Scientist: The target is nucleoside diphosphate kinase: MPEKTFFLIKPDGVARRLEEEIFDRVEKGGLKIVLRKKTVLTLEQAGNLYKPHFGKEFYPGLIEFITSGPVIACVVEGEQAVYYLRNLMGDTDPLKAKPGTIRGDLREDEVINNHGSIKNLVHGSDSPDSAEREIAIFFKEINL

The starting antibody Fv, numbered sequentially along each chain, is: VH: QITLKESGPTLVKPTQTLTLTCTVSGFTRKYYAYHWIRQPPGKALEWLGVIFYGDIKHYNAAFMSRLTITKDNSKNQVVLTMNNMDPVDTATYYCARDGISDDALAYWGQGTLVTVSS VL: DIQMTQSPSSLSASVGDRVTITCKASQDLYGFVAWYQQKPGKAPKLLIYDASERFTGVPDRFSGSGYGTDFTFTISSLQPEDIATYFCQQTLDLPPTFGQGTKLEIK

The predicted pose of the binder on its target:
Amino acid sequence: MPEKTFFLIKPDGVARRLEEEIFDRVEKGGLKIVLRKKTVLTLEQAGNLYKPHFGKEFYPGLIEFITSGPVIACVVEGEQAVYYLRNLMGDTDPLKAKPGTIRGDLREDEVINNHGSIKNLVHGSDSPDSAEREIAIFFKEINL
Amino acid sequence: QITLKESGPTLVKPTQTLTLTCTVSGFTRKYYAYHWIRQPPGKALEWLGVIFYGDIKHYNAAFMSRLTITKDNSKNQVVLTMNNMDPVDTATYYCARDGISDDALAYWGQGTLVTVSS
Amino acid sequence: DIQMTQSPSSLSASVGDRVTITCKASQDLYGFVAWYQQKPGKAPKLLIYDASERFTGVPDRFSGSGYGTDFTFTISSLQPEDIATYFCQQTLDLPPTFGQGTKLEIK
Repeated sequence: MPEKTFFLIKPDGVARRLEEEIFDRVEKGGLKIVLRKKTVLTLEQAGNLYKPHFGKEFYPGLIEFITSGPVIACVVEGEQAVYYLRNLMGDTDPLKAKPGTIRGDLREDEVINNHGSIKNLVHGSDSPDSAEREIAIFFKEINL
Repeated sequence: QITLKESGPTLVKPTQTLTLTCTVSGFTRKYYAYHWIRQPPGKALEWLGVIFYGDIKHYNAAFMSRLTITKDNSKNQVVLTMNNMDPVDTATYYCARDGISDDALAYWGQGTLVTVSS
Repeated sequence: DIQMTQSPSSLSASVGDRVTITCKASQDLYGFVAWYQQKPGKAPKLLIYDASERFTGVPDRFSGSGYGTDFTFTISSLQPEDIATYFCQQTLDLPPTFGQGTKLEIK
């Protein structure tokens, strides 16, 4: 079975209306967007998503940013989808992200948001275990 | 330019199975989701279900025991199958596609009236 | 399921009048509401999404507003071709659910 990963277009990507551009890049990279949902994260969902970062200095700004507007939550599927999706996304710091990556090609000139966190457009699970956990936060009522 | 068109029988007898086909032509992407919605004469719209890329589906709980939605990507067709039809199922049946930036139903077929009577 | 209560169920107005239709949701939708126009014998047409965004090609006399549970759809100056049934839909959760509709007639 192909590997599944969680993918999220963050509020900066949605506000700039980059959804179709980002989805086209994901599919061009050989991955399939098999499910998507536009939503606004609750504080509970944001806390569950970013639980591994709890207690870090940047955590409050991260929560404030991710809950600040609509997002697109997705399930992405493909061979080694966790690894290859993160490769397509580029470096977490958009200023260091290489040309050809989502973050490298689509970054803004000003990459710090009003909540002190990085505007880097997208989130992708960092491991298969994180992918399973993160998918369950948003898609528990839909059989995959 | 996208066009959706429903096709299938317009008359069905009670207990029979309804099969409707939505043919999608024009611009499309694999990640678009397709919905089936019906409207009994003079009544509100009733959402039946959705099919996503990769055959992931979600059905209205009121209909899920009788309902199957499938997709044939090679023919750009979305198929509704509804078992055990009853006269209360008489309605106009629509297929629709969502919009990229929202979950609203941006594009609709013309609809097909299906009458269920002996 | 999220319930959408639409009012009024019918409305008569004159050409040039301002028309207002409301929907109330059984839970917070944030801004995830769409509005549709349906003319007799025709499929619905999307007019407004995300509470206030006009869909492509929709005349600017059509507008929407609201956040949370209370949403308003407005026709600023009614035209003869606006005779239709109008209805809201919540777009937050599956199953998507619809208001019962408002039948609009010209006096």

Colleague: Every structure and effect on binding here comes from computation, not experiment.

Scientist: What happens with serine in place of heavy Lys30, a CDR-H1 residue that only grazes target Glu27?

Colleague: Predicted binding is greatly improved, and this variant becomes the incumbent. Serine hydrogen-bonds to target Glu27 through both backbone and side chain, bonds to the backbone of target Ile33, and rests against target Lys32. A short polar residue probably fits where lysine cannot.

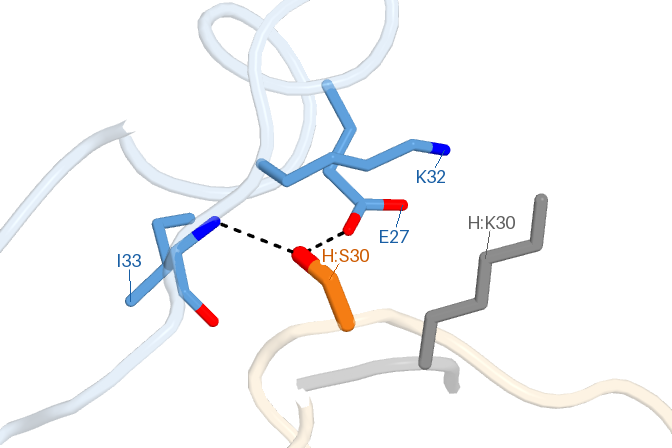
Serine in place of heavy Lys30, with the old side chain gray, the new one orange, and target Glu27, Lys32 and Ile33 blue. Here and below, any dashes link polar atoms that lie close in one sampled model; the description keeps to bonds found in a majority of the models.

Scientist: Next door, heavy Arg29 forms a salt bridge with target Asp24 and leans on Glu27. What about lysine in its place?

Colleague: Predicted binding is essentially unchanged, so the incumbent stays. Lysine keeps both contacts, suggesting that either long, positive side chain suits this acidic helix.

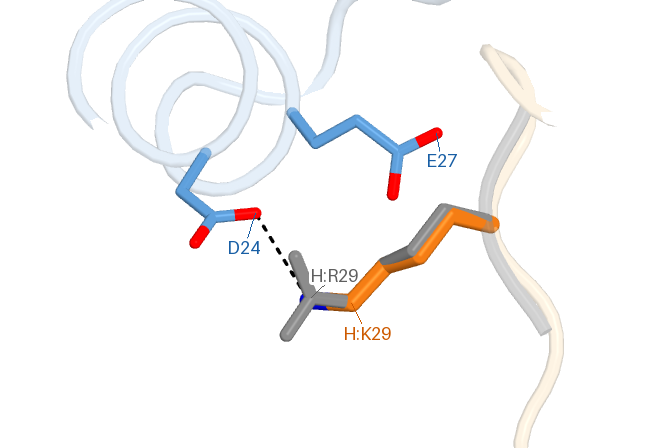
Lysine in place of heavy Arg29, with target Asp24 and Glu27.

Scientist: And leucine in place of heavy Gly54, which brushes target Val34 from CDR-H2?

Colleague: That variant is expected to be a much weaker binder. Leucine finds no stable contact, and heavy Ile56 loses its packing against target Leu35 and Ile142. The loop may need glycine's small size or backbone freedom.

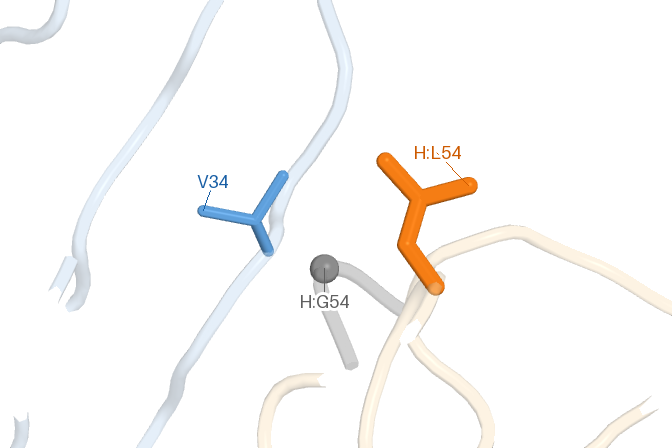
Leucine in place of heavy Gly54, with target Val34.

Scientist: Suppose the heavy chain takes asparagine in place of Ser30, valine in place of Ala33 and glutamate in place of Asp102. The serine has its hydrogen bonds, the alanine just reaches target Arg36, and the aspartate lies against target Lys38.

Colleague: Together they are predicted to be harmless but no better, and none is kept. Asparagine only skims target Glu27 and glutamate has no lasting partner, while valine packs against target Arg36 and heavy Ser101 hydrogen-bonds to target Glu19. Gains may offset losses.

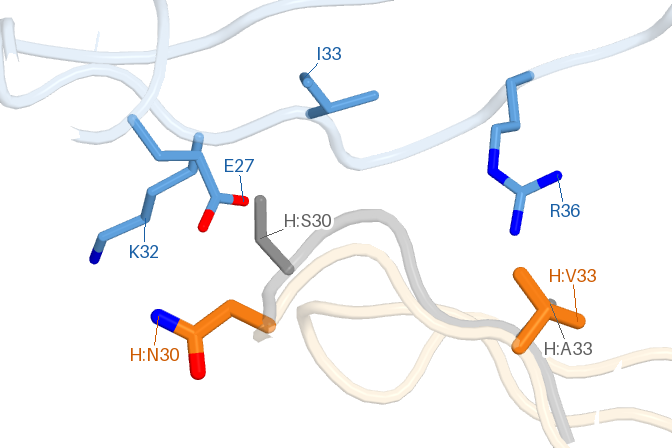
Asparagine in place of heavy Ser30 and valine in place of heavy Ala33, with target Glu27, Lys32, Ile33 and Arg36.

Scientist: What about tyrosine in place of heavy Gly54, the glycine beside target Val34?

Colleague: By the model, it is far less likely to bind. Tyrosine does reach target Val34 and Glu77, but heavy Ile56 trades target Ile142 for Leu144. Since leucine also fares badly, bulk here probably disturbs the loop whether or not it adds contacts.

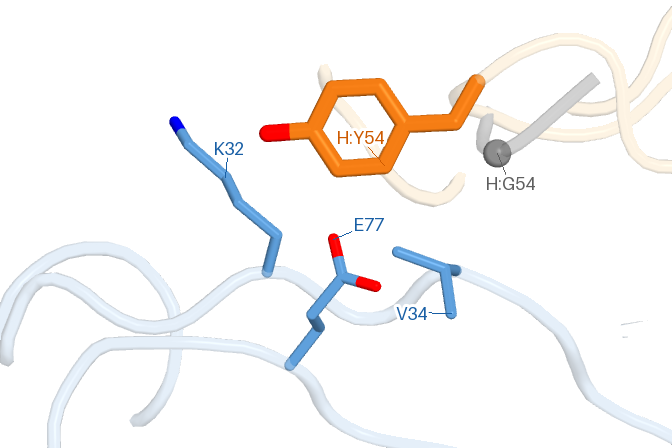
Tyrosine in place of heavy Gly54, with target Lys32, Val34 and Glu77.

Scientist: In the same loop, heavy His58 sits against target Glu141. How does arginine do in its place?

Colleague: Predicted binding stays about level, and histidine remains. Arginine only brushes target Glu141, Ile142 and Asn143, forming no salt bridge despite its charge. This contact seems to contribute little.

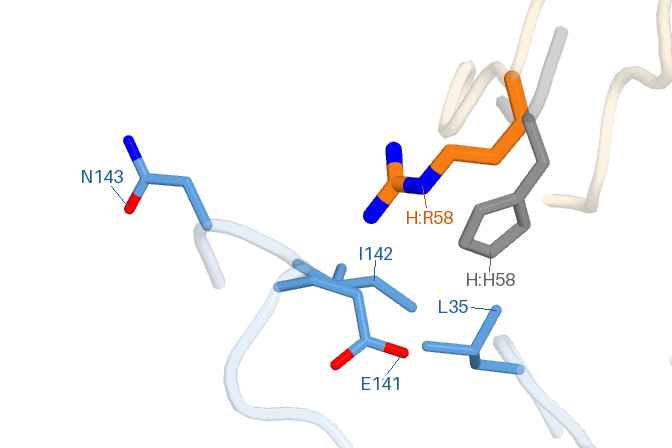
Arginine in place of heavy His58, with target Leu35, Glu141, Ile142 and Asn143.

Scientist: Consider glycine in place of heavy His58, with leucine in place of heavy Ile100 and phenylalanine in place of heavy Leu105 in CDR-H3. The histidine meets target Glu141, the isoleucine meets target Glu20 and Phe23, and heavy Leu105 has no regular target partner.

Colleague: The combination is predicted to be very harmful. The new leucine keeps isoleucine's partners and adds target Arg36, glycine grazes target Ile142, and phenylalanine makes no stable contact. Meanwhile, heavy Ser30 loses its backbone bond to target Glu27 and its packing against Lys32. That loosening may matter, but no single edit can be blamed.

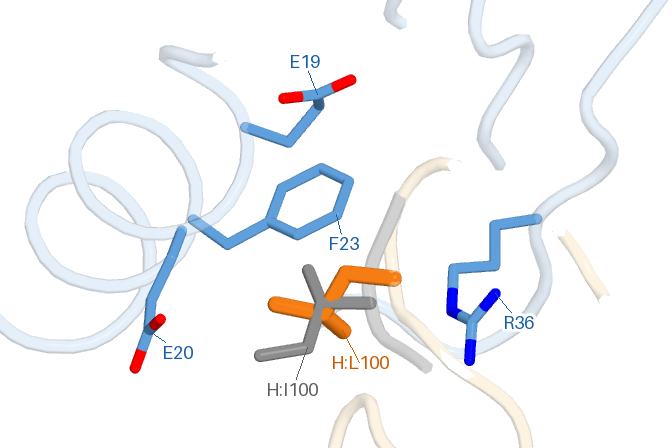
Leucine in place of heavy Ile100, with target Glu19, Glu20, Phe23 and Arg36.

Scientist: In CDR-L1, light Phe32 covers target Lys38, Thr39 and Pro70. What does lysine do in its place?

Colleague: Predicted binding is sharply reduced. Of those partners, lysine retains only target Lys38, bringing two positive charges close together. Repulsion likely compounds the loss of the ring's packing.

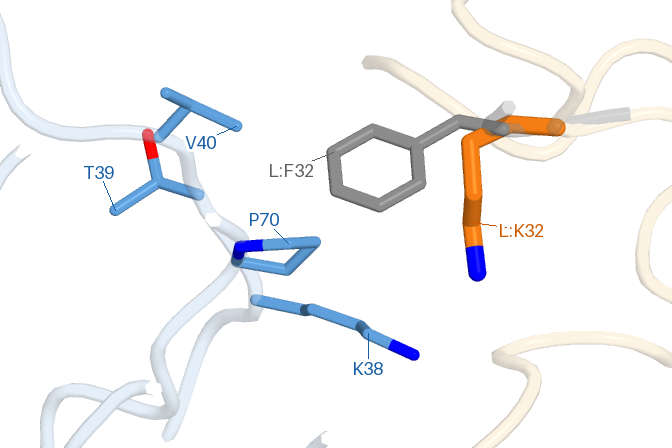
Lysine in place of light Phe32, with target Lys38, Thr39, Val40 and Pro70.

Scientist: How about leucine in place of heavy Ala33, valine in place of heavy Tyr53 and isoleucine in place of light Leu92? The tyrosine rests on target Lys32 and Val34, while the alanine skims target Arg36 and light Leu92 skims target Lys38.

Colleague: This variant is expected to be a weaker binder. Leucine packs against target Arg36, valine meets target Ile33 and Val34, and isoleucine hardly reaches target Lys38. Heavy positions 30 and 53 both let go of target Lys32, a plausible cost, though the edits' effects cannot be separated.

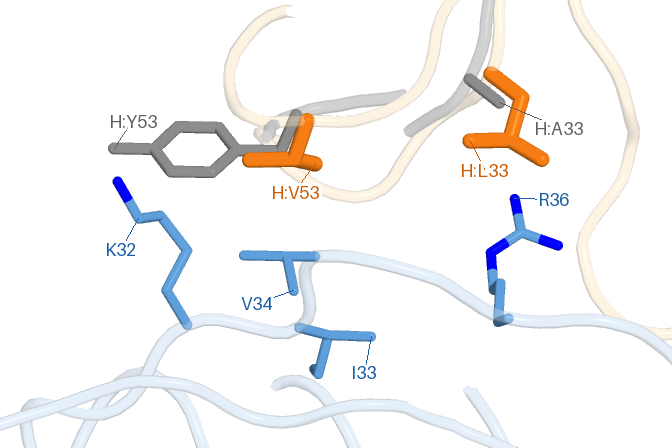
Valine in place of heavy Tyr53 and leucine in place of heavy Ala33, with target Lys32, Ile33, Val34 and Arg36.

Scientist: Take lysine in place of heavy Ser30, tyrosine in place of heavy Phe52 and glycine in place of heavy His58. On the target, the serine engages Glu27, Lys32 and Ile33, the phenylalanine Leu35, and the histidine Glu141.

Colleague: Predicted binding is reduced, so the incumbent holds. Tyrosine stays on target Leu35, but lysine gives up serine's hydrogen bonds and glycine has no steady contact. The lysine is a likely contributor, since it reverses an edit predicted to be helpful alone.

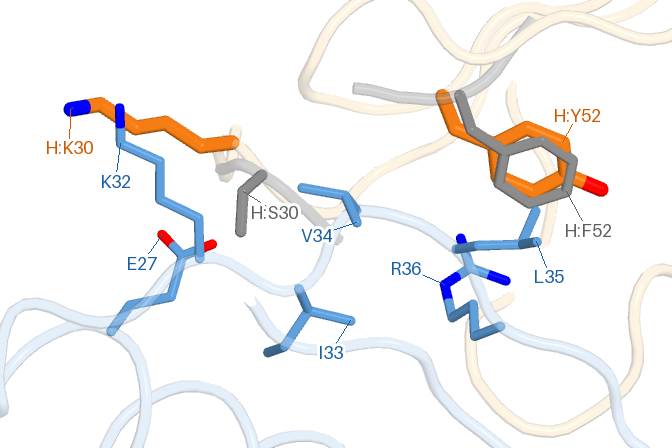
Lysine in place of heavy Ser30 and tyrosine in place of heavy Phe52, with target Glu27 and Lys32 through Arg36.

Scientist: Heavy Tyr31 nestles against target Phe23, Glu27 and Ile33, hydrogen-bonds to Asp24 and makes a backbone bond to Arg36. What about tryptophan in its place?

Colleague: It is about as likely to bind, by the model, and tyrosine stays. Tryptophan keeps the packing and backbone bond, and lies against target Asp24 without hydrogen-bonding to it. A large aromatic ring appears to matter more than the hydroxyl.

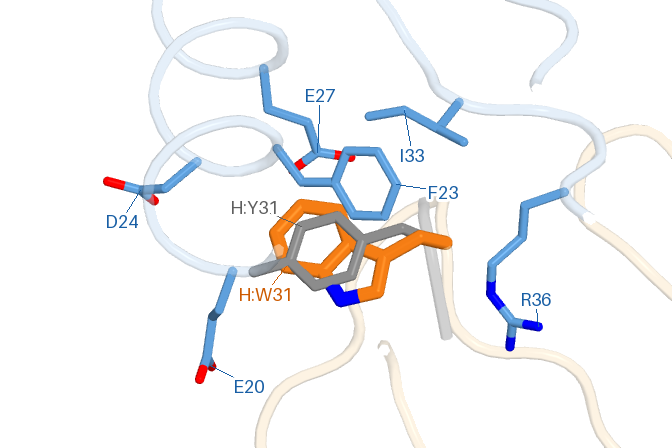
Tryptophan in place of heavy Tyr31, with target Phe23, Asp24, Glu27, Ile33 and Arg36.

Scientist: What of tyrosine in place of heavy Arg29, methionine in place of heavy Phe52 and tyrosine in place of light Asp50? The arginine pairs with target Asp24, the phenylalanine touches target Leu35, and the CDR-L2 aspartate forms salt bridges with target Arg17 and Lys38.

Colleague: That is expected to be a far weaker binder. The model cannot place the antibody reliably, so the new contacts are unknown. Removing salt bridges from both chains could be responsible, but that is an inference.

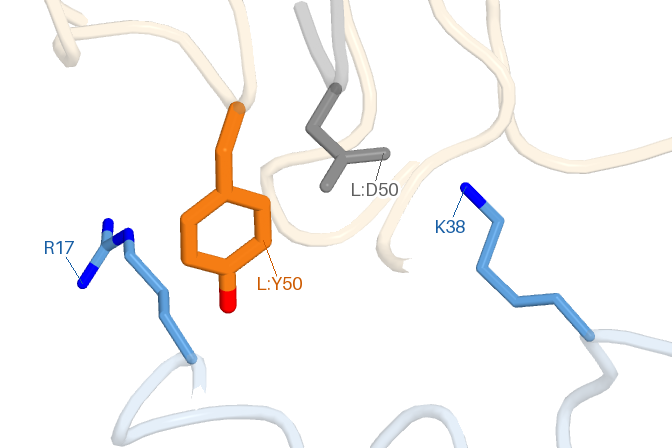
Tyrosine in place of light Asp50, with target Arg17 and Lys38.

Scientist: And threonine in place of light Phe32, the ring over target Lys38, Thr39 and Pro70?

Colleague: The edit is predicted to be harmful. Threonine reaches only target Lys38. It loses the same packing as lysine without adding a charge, which may explain the milder penalty.

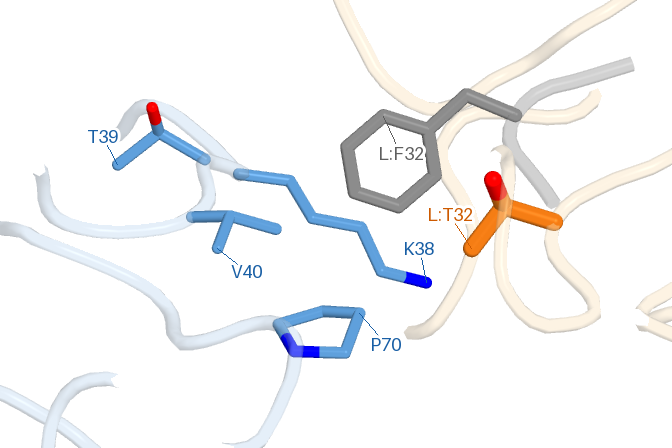
Threonine in place of light Phe32, with target Lys38, Thr39, Val40 and Pro70.

Scientist: What does tyrosine in place of heavy Phe52 do alone, where CDR-H2 meets target Leu35?

Colleague: Predicted binding is improved, making this variant the incumbent. The ring still rests on target Leu35, and heavy Ser101 gains contact with target Ile72, though neither clearly explains the gain. Its companions in the earlier combination apparently masked the benefit.

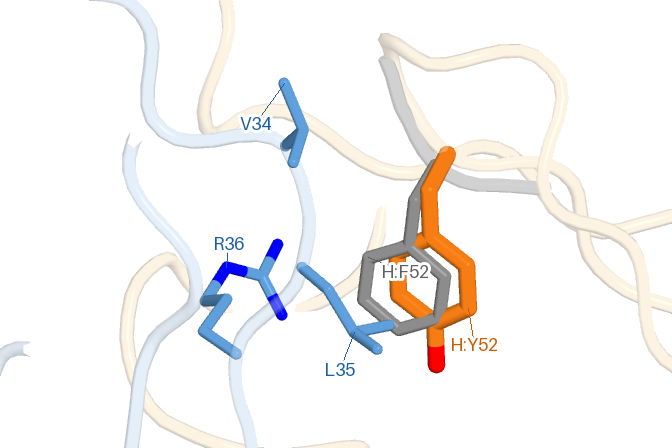
Tyrosine in place of heavy Phe52, with target Val34, Leu35 and Arg36.

Scientist: Consider glycine in place of heavy Ile100, isoleucine in place of light Leu29 and leucine in place of light Pro96. Heavy Ile100 touches target Glu20 and Phe23 and makes a backbone bond to target Arg36. Neither light residue has a stable target contact.

Colleague: This variant is expected to be a stronger binder and becomes the incumbent. Glycine sheds the packing but keeps the backbone bond, and heavy Asp103 gains a salt bridge with target Arg36. CDR-H3 may settle differently. The light edits still make no steady contact but could act indirectly, so the credit belongs to the set.

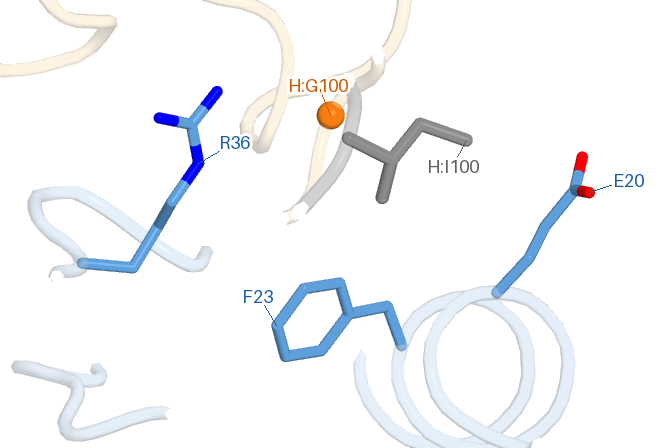
Glycine in place of heavy Ile100, with target Glu20, Phe23 and Arg36.

Scientist: Which design is best overall?

Colleague: That incumbent, which is expected to be a much stronger binder than the start. It carries heavy Ser30, Tyr52 and Gly100 with light Ile29 and Leu96: VH: QITLKESGPTLVKPTQTLTLTCTVSGFTRSYYAYHWIRQPPGKALEWLGVIYYGDIKHYNAAFMSRLTITKDNSKNQVVLTMNNMDPVDTATYYCARDGGSDDALAYWGQGTLVTVSS VL: DIQMTQSPSSLSASVGDRVTITCKASQDIYGFVAWYQQKPGKAPKLLIYDASERFTGVPDRFSGSGYGTDFTFTISSLQPEDIATYFCQQTLDLPLTFGQGTKLEIK

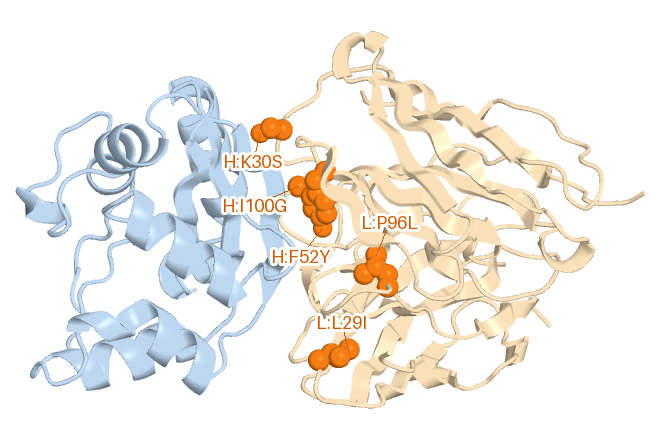
The final complex, with the target pale blue, the binder pale orange and side chains that differ from the start as orange spheres.

Scientist: So what does this target want from a binder?

Colleague: Along the target helix bearing Asp24 and Glu27, the predictions favor a positive side chain at heavy 29, a small hydrogen-bonding serine at heavy 30 and a large aromatic at heavy 31. Over the target strand from Lys32 to Leu35, they favor tyrosines at heavy 52 and 53, with glycine at heavy 54 and hydrophobic packing from heavy Ile56.

Target Arg36 pairs with the acidic heavy Asp98 and Asp103, and bonds to the backbone of heavy 100, which needs no side chain in the best design. Target Lys38 takes a salt bridge from light Asp50 and aromatic cover from light Phe32.

The predictions disfavor lysine at heavy 30, bulk at heavy 54, and a small or positive residue at light 32. Removing the charges at heavy 29 and light 50 also looks risky, though that evidence comes only from a combined variant.